A phenylalanine on one loop of the target lay within reach of both helices of the starting binder, on a surface rich in other aromatic and aliphatic side chains. The target was a ligand-binding SRPBCC domain-containing protein from Cytophagales, or possibly one domain of it, and the binder was a 79-residue miniprotein. All structures and binding effects described here were predicted by computation, and none was measured in a laboratory.

Target sequence: MNFKITTTVSTPFRQVFRLFTKELFIKLSPPFPRLKLLRFDGSNTQDHVAVELDFLLFKQEWESVIVEKKESKEEIYFIDEGIKLPFFLKKWKHKHRIIQKDSKQAEIIDEIEFETPFKPLDILLYPILYFQFAYRKPIYQKVFGKEKTN

Starting binder: SYKFALAFKRILIRLAKILIAKLEERIEELEEDDDDDDDDDDDDLEEDIDDLKKMKKVLKVLQKIENKLIIKVKEEEHN

Predicted starting complex, target first:
């Protein structure tokens, strides 16, 4: 299953990318499940990010590796893929895109691809994952500034 | 806050119950249609029975998490 979430912010794309740090990652964490950061190497190819998720009843590990990073004139992106996933996921791919919109604004785009062990669970999990990434929108805007209206 | 997580889990529990009910209905329909022993539709029936079993386990896990969230919400209200 796939979804995409776009957030417009009032900060140029290179400045946005410079602040894609460990500290931002922690700020983007949803209120549930609770997230404990185990490893954060960065966003370069072969960099790892690992977290522990506390669901109160049990804990699960999530580890991803950056498989691709590219910088161009008006876009920076990096792609992570899951290598250790919670039991309810079989596949995870997250493309992080930061695109220059105009001289003062950028778009932050979270593109998610996932699979679960069986099809009804795909349907159940989709709104969970969508909400967790939609939760990032007000945080991005608080950190980088809201979209400007003409 | 745990109140927001609890509300979201309750929505997921309702969705899981809907998916289970749809699977139960589909299984009943497939079982009614079986007068031939070696029909190829038996693979679909077996898959739906397996999916139903898995979804019932998921529902139980969600309900256990909901119970722990209810406790956490009450602790927040009394602190």
């Amino acid at each position: 299953m796939n979804f995409k979430i776009t957030t417009t912010v009032s900060t140029p794309f290179r400045q946005v990318f410079r602040l894609f740090t460990k500290e931002l990652f922690i700020k983007l964490s949803p209120p549930f499940p609770r997230l404990k950061l185990l490893r954060f190497d960065g966003s370069n190819t072969q960099d790892h990010v690992a977290v522990e998720l506390d669901f109160l009843l049990f804990k699960q590990e999530w580890e991803s590796v950056i498989v691709e990073k590219k910088e161009s004139k008006e876009e920076i992106y990096f792609i992570d893929e899951g290598i250790k996933l919670p039991f309810f996921l079989k596949k995870w791919k997250h493309k992080h895109r930061i695109i220059q919109k105009d001289s003062k604004q950028a778009e932050i785009i979270d593109e998610i691809e996932f699979e679960t062990p069986f099809k009804p669970l795909d349907i159940l999990l989709y709104p969970i994952l969508y909400f967790q990434f939609a939760y990032r929108k007000p945080i991005y805007q608080k950190v980088f500034g809201k979209e400007k209206t003409n | 806050s745990y109140k927001f997580a609890l509300a979201f889990k309750r929505i997921l529990i309702r969705l899981a119950k809907i998916l289970i009910a749809k699977l139960e209905e589909r299984i009943e329909e497939l079982e009614e249609d079986d007068d031939d022993d070696d029909d190829d539709d038996d693979d679909d029936l077996e898959e739906d029975i397996d999916d139903l079993k898995k979804m019932k386990k998921v529902l139980k896990v969600l309900q256990k998490i909901e119970n722990k969230l209810i406790i956490k919400v009450k602790e927040e209200e009394h602190n």

That phenylalanine was the target's Phe32. The binder's first helix also ran along the target's helical residues from Ile123 to Phe131, while its second met Phe118 to Leu121 and the Leu56 to Phe58 loop. Each step was compared with the working design, the best so far.

## Step 1: L23I

The binder's Leu23, in the first helix, only grazed the target's Pro120. With isoleucine there, the design was predicted to bind far worse and was dropped. No reliable pose emerged. Branching close to the backbone may have disturbed the helix, but so light a contact did not explain so large a loss.

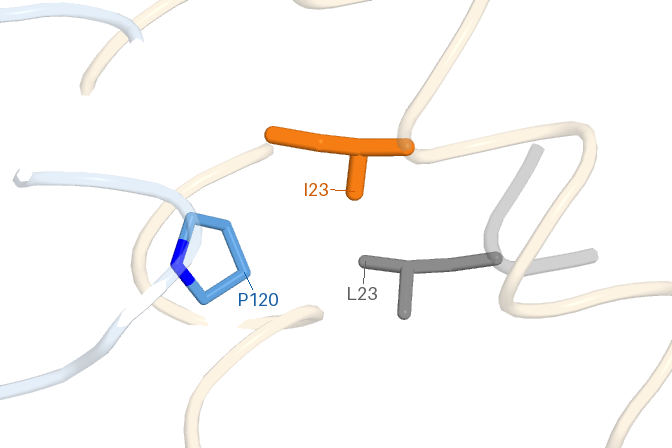
L23I near Pro120, with the variant overlaid on the earlier pose and the old side chain in gray, the new one in orange and the target in blue. In every panel, a dashed line is a polar contact in that particular model; the discussion ignores those that don't recur across predictions.

## Step 2: A5I+K68E

In the binder, Ala5 rested on the target's Phe32, and Lys68 lay across its Leu56 and Leu57. The pair of swaps was disfavored by the calculation and set aside. The pose shifted, leaving Ile5 without a steady partner and Glu68 touching only Leu57. Either bulk at position 5 or a carboxylate beside the leucines could have been responsible.

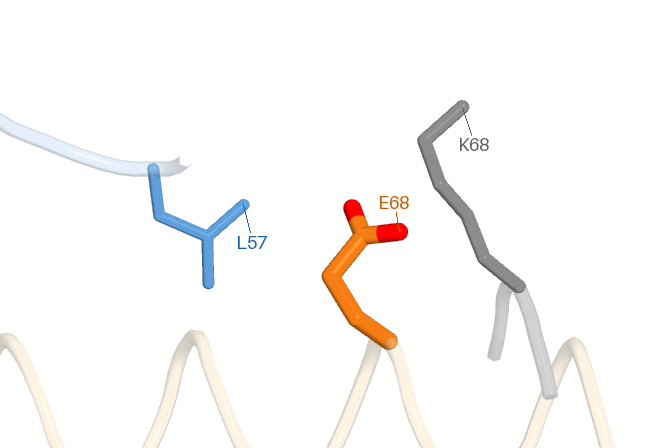
K68E beside Leu57, with the old binder overlaid on the new pose.

## Step 3: A5E

This swap replaced only the binder's Ala5, whose methyl group met the target's Phe32. The variant was expected to be a much weaker binder, so alanine stayed. No trustworthy placement was found. A charged side chain probably suited this close, nonpolar contact poorly, since it would have to shed water without gaining a polar partner.

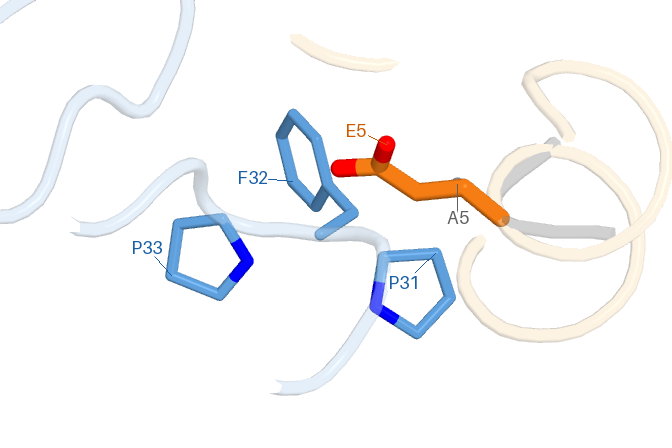
A5E near Pro31, Phe32 and Pro33, with the variant overlaid on the earlier pose.

## Step 4: F4L+D51E

The binder's Phe4 touched the target's Pro31 and Phe131, while Asp51, in the second helix, sat against Pro120. This variant underperformed badly in silico and was discarded. Its pose was too uncertain to read. Losing an aromatic face or lengthening the acidic side chain might each have spoiled the fit.

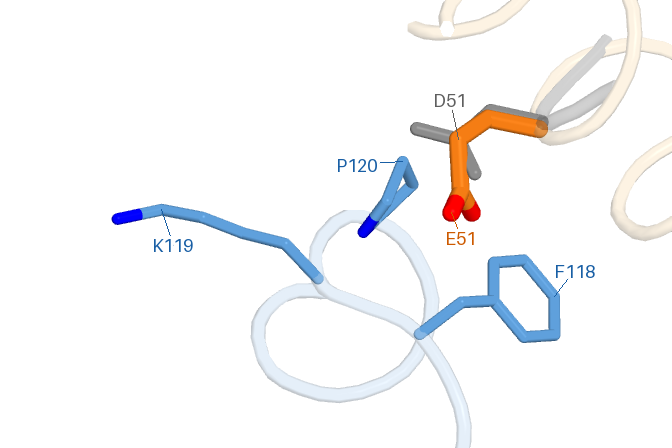
D51E near Phe118, Lys119 and Pro120, with the variant overlaid on the earlier pose.

## Step 5: K9V+L19I+E28Q

All three positions lay in the binder's first helix. Lys9 leaned on the target's Phe32, Leu19 met Ile123 and Leu124, and Glu28 had no steady partner. The combination was predicted to bind better and became the working design.

Val9 and Ile19 kept their predecessors' partners, and Gln28 still had none. Elsewhere, the binder's Phe4, Val58 and Leu69 lost contact with the target's Phe131, Leu121 and Phe32, respectively. Valine may have suited the Phe32 ring better than lysine did, but the contacts offered no clear explanation and no swap could be credited alone.

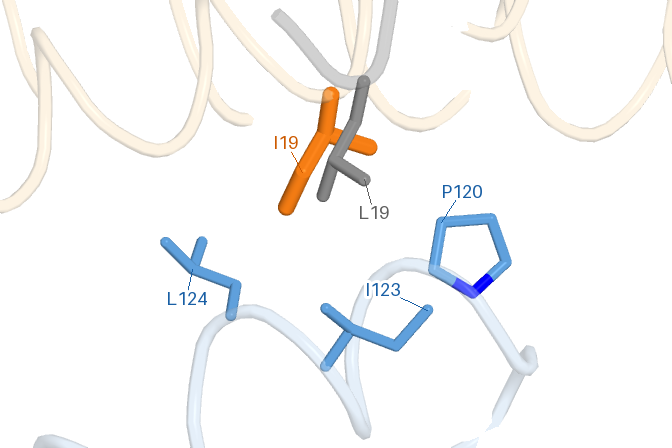
L19I among Pro120, Ile123 and Leu124.

## Step 6: Y2W+A5P

Near the binder's N-terminus, Tyr2 brushed the target's Leu56 and Ala5 still rested on Phe32. The variant was favored by the calculation, and both swaps were carried forward.

Trp2 settled against the target's Arg34 and Leu56, and Pro5 kept Phe32. The binder's Leu69 and Lys72 also regained their contacts with Phe32 and Leu56, respectively. The broad indole plausibly covered both an arginine and a leucine, while proline offered a compact nonpolar ring that helices tolerate near their start. Their separate contributions were unknown.

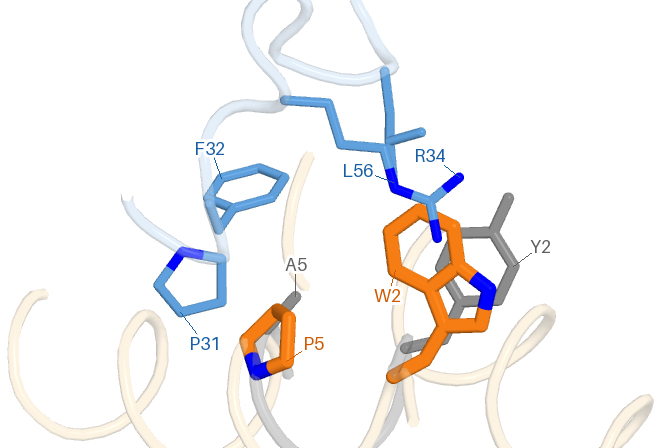
Y2W and A5P with Pro31, Phe32, Arg34 and Leu56.

## Step 7: K68A

The binder's Lys68 spanned the target's Leu56 and Leu57 from the second helix. Alanine left predicted binding about the same, and the working design stood. Ala68 still touched both leucines, although the binder's Lys64 and Ile65 lost Leu57. Apparently neither the charge nor the length of lysine was needed here.

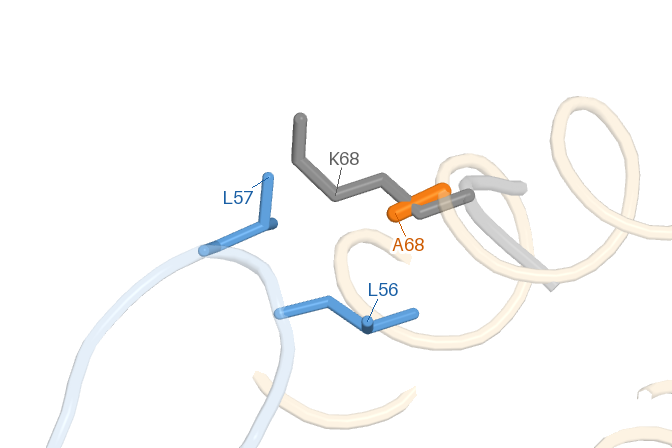
K68A beside Leu56 and Leu57.

## Step 8: K54G

The side chain of the binder's Lys54 lay against the target's Phe118. The glycine variant was expected to be a weaker binder and was not kept. Gly54 made only glancing contact with the ring, and the binder's Ala16 lost the target's Leu124. The likely costs were the missing hydrocarbon stem of lysine and glycine's tendency to loosen a helix.

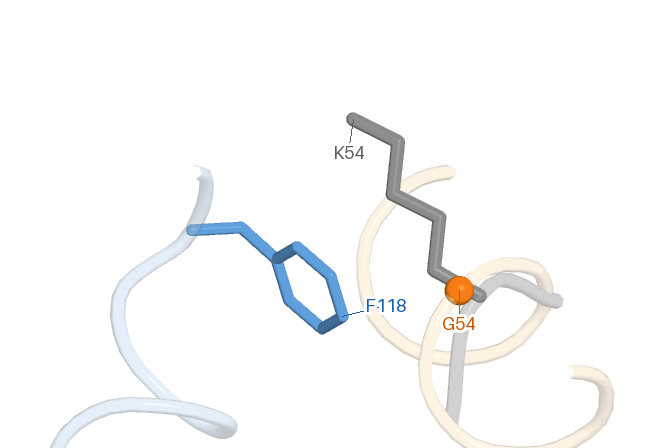
K54G next to Phe118.

## Step 9: F8A+V61A+K68F

The binder's Phe8 sat on the target's Ile128 and Phe131, Val61 on Phe58, and Lys68 on Leu56 and Leu57. The calculation strongly disfavored this set, and it went no further.

Neither alanine held a steady contact, and Phe68 reached only Leu57. The binder's Trp2, Val9 and Ala16 also came away from the target's Arg34, Phe32 and Leu124, respectively. Stripping nonpolar surface from both helices was a plausible cause, though the new ring at 68 may have contributed.

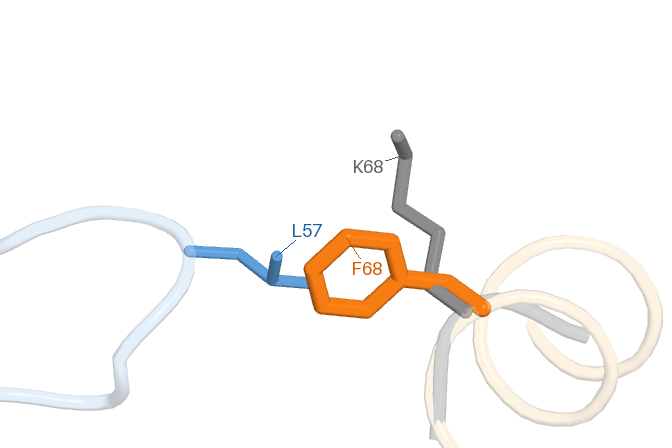
K68F beside Leu57, with the old binder overlaid on the new pose.

## Step 10: K64R+I65T

These neighbors in the binder's second helix both touched the target's Leu57, and Ile65 also reached Phe32. Together the swaps underperformed in silico, leaving the working design unchanged.

Arg64 kept Leu57, but Thr65 merely skimmed Phe32, Phe55 and Leu57. The binder's Leu15 picked up the target's Leu124 as Ala16 lost it, and Val9 and Leu69 both lost Phe32. A smaller, hydroxyl-bearing residue probably filled this greasy junction of loops less well, although it was not tested apart from the arginine.

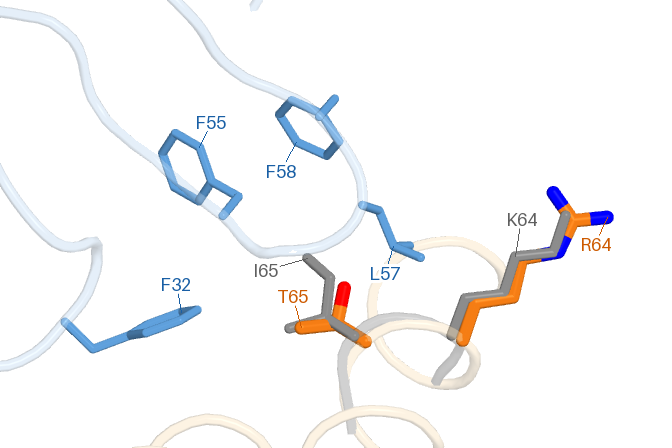
I65T and K64R with Phe32, Phe55, Leu57 and Phe58.

## Step 11: D51L+K68I

The binder's Asp51 adjoined the target's Pro120, and Lys68 covered Leu56 and Leu57. Making both aliphatic gave a design predicted to bind much worse, which was dropped. The model could not place it with confidence. Nonpolar character alone was evidently insufficient, perhaps because a branched side chain did not fit at one of these positions.

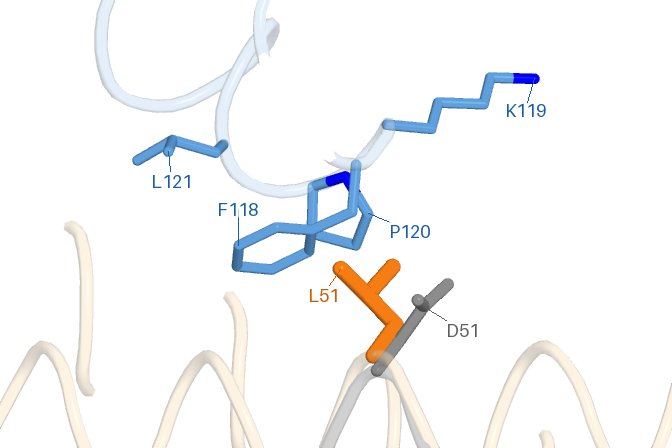
D51L near Phe118, Lys119, Pro120 and Leu121, with the variant overlaid on the earlier pose.

## Step 12: L12A

The binder's Leu12 faced the target's Ile128 from the first helix. The alanine version outperformed the working design in silico and replaced it. Ala12 still touched Ile128, and the binder's Phe4 gained the target's Tyr135. The smaller side chain may have let the helix settle more comfortably, bringing that aromatic pair together.

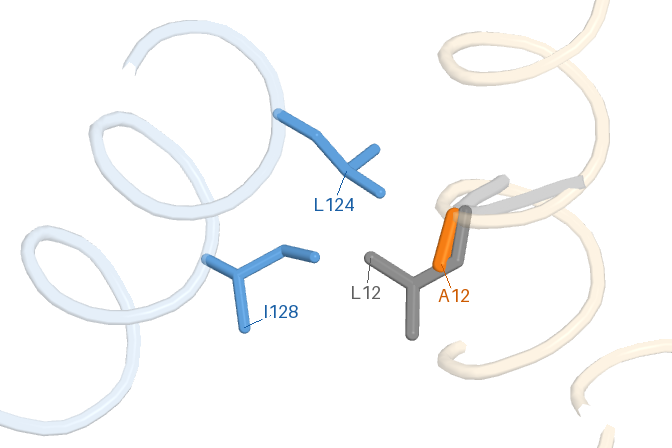
L12A near Leu124 and Ile128.

## Step 13: A16L

One turn along, the binder's Ala16 met the target's Leu124. Leucine was disfavored by the calculation, and alanine was retained. Leu16 kept the same partner, and the binder's Met55 gained Leu121 and Leu124, but Ile65 lost the target's Phe55 and Leu57. The added bulk may have tilted the binder, improving local packing at the expense of the loop.

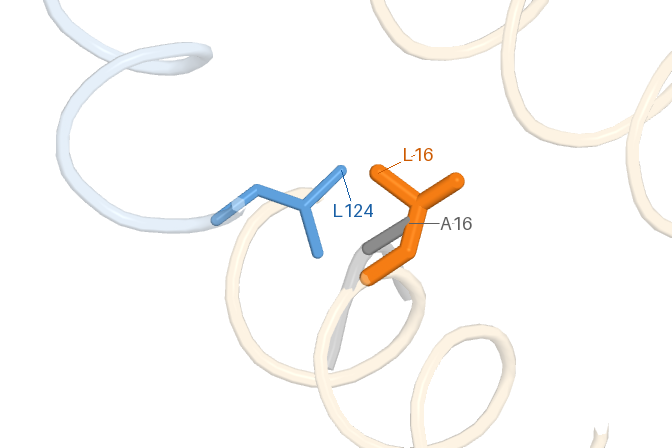
A16L against Leu124.

## Step 14: D50S+V61L

In the binder's second helix, Asp50 had no lasting target contact and Val61 touched the target's Phe58. The calculation showed no real preference, so neither swap was adopted. Ser50 remained unengaged, while Leu61 reached Phe87 as well as Phe58. The binder's Lys68 lost the target's Leu57, which may have offset that gain.

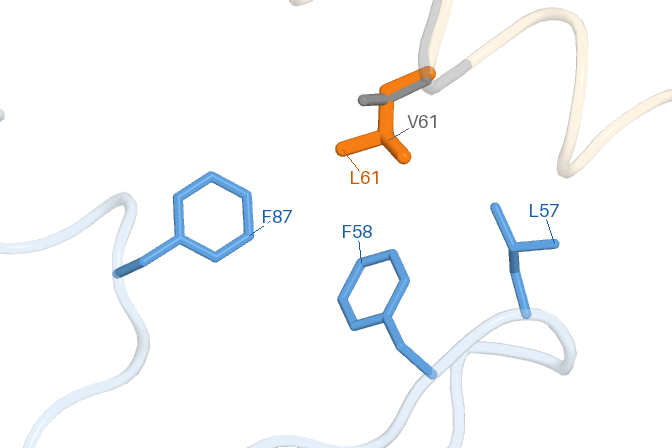
V61L with Leu57, Phe58 and Phe87.

## Step 15: D51S+K64M+I65K

The binder's Asp51 touched the target's Pro120, Lys64 touched Leu57, and Ile65 nestled among Phe32, Phe55, Leu57 and Phe58. The variant was expected to be a far weaker binder and was set aside. It yielded no dependable pose. Putting a charge into the nonpolar cluster around position 65 was a likely penalty, but this was also another poor result involving Asp51.

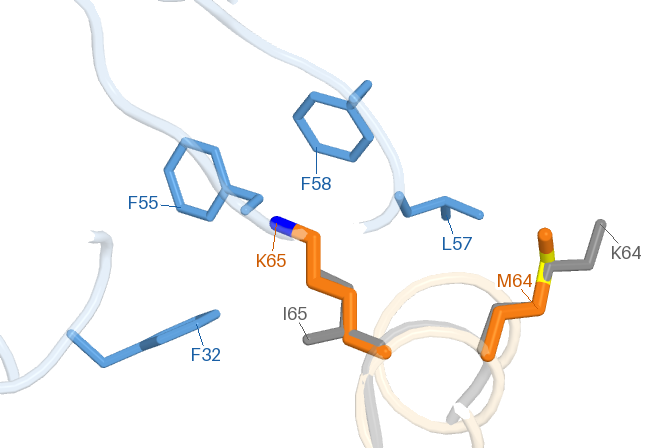
I65K and K64M near Phe32, Phe55, Leu57 and Phe58, with the variant overlaid on the earlier pose.

## Step 16: K54G+V61L

The binder's Lys54 rested on the target's Phe118, and Val61 on Phe58. Predicted binding was essentially unchanged, and the working design stayed. Gly54 again hardly reached Phe118, while Leu61 again added Phe87. That contact may have compensated for the glycine, but the binder had also acquired Ala12 since step 8, so the two glycine results were not directly comparable.

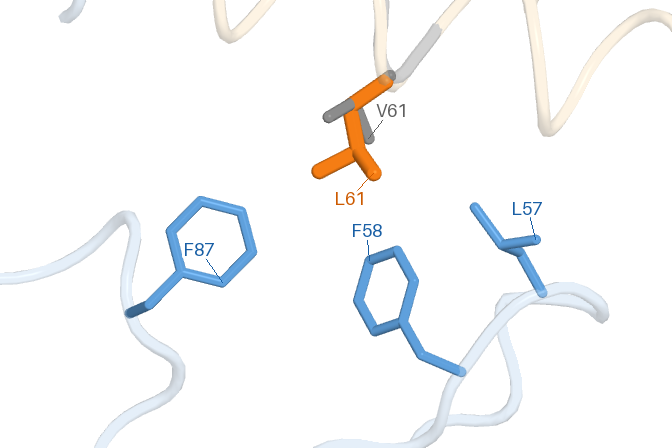
V61L beside Leu57, Phe58 and Phe87.

## The resulting design

The best design came from step 12 and carried Y2W+A5P+K9V+L12A+L19I+E28Q, all in the first helix. It was predicted to bind far better than the starting binder, with a confidently modelled interface.

Final binder: SWKFPLAFVRIAIRLAKIIIAKLEERIQELEEDDDDDDDDDDDDLEEDIDDLKKMKKVLKVLQKIENKLIIKVKEEEHN

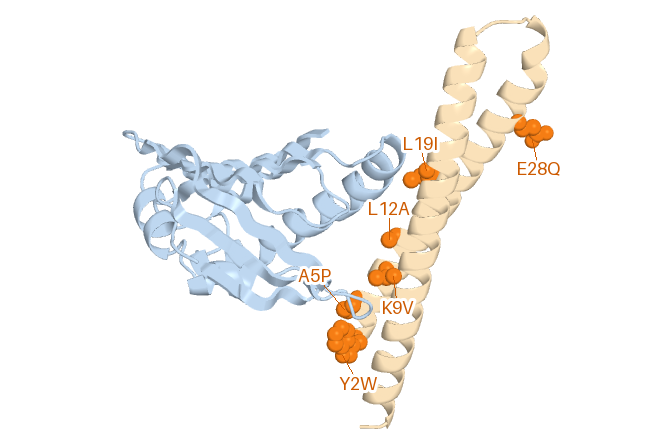
The whole final complex, with the target in pale blue, the binder in pale orange and side chains that differ from the start as orange spheres.

## What the target wanted

The predictions favored nonpolar side chains of closely matched size. Near the binder's N-terminus, the preferred design placed Trp2 on the target's Arg34 and Leu56, compact Pro5 and Val9 on Phe32, and the rings of Phe4 and Phe8 around Phe131. The evidence for these came from combined swaps. Single swaps favored alanine over leucine at binder positions 12 and 16, facing the target's Ile128 and Leu124, and leucine over isoleucine at 23. Ile19 covered the target's Ile123 and Leu124.

On the second helix, the calculations favored keeping Ile65 among the target's Phe32, Phe55, Leu57 and Phe58, with Leu69 alongside. Every variant lacking Asp51, beside the target's Pro120, fared much worse, though each carried other swaps. The binder's Lys54 and Met55 covered Phe118. Position 61 accepted valine or leucine, and 68 accepted lysine or alanine.

The predictions argued against glutamate at binder position 5 and extra bulk at 12 or 16. Less firmly, they discouraged polar residues at 65, glycine at 54, and trimming 8 and 61 together.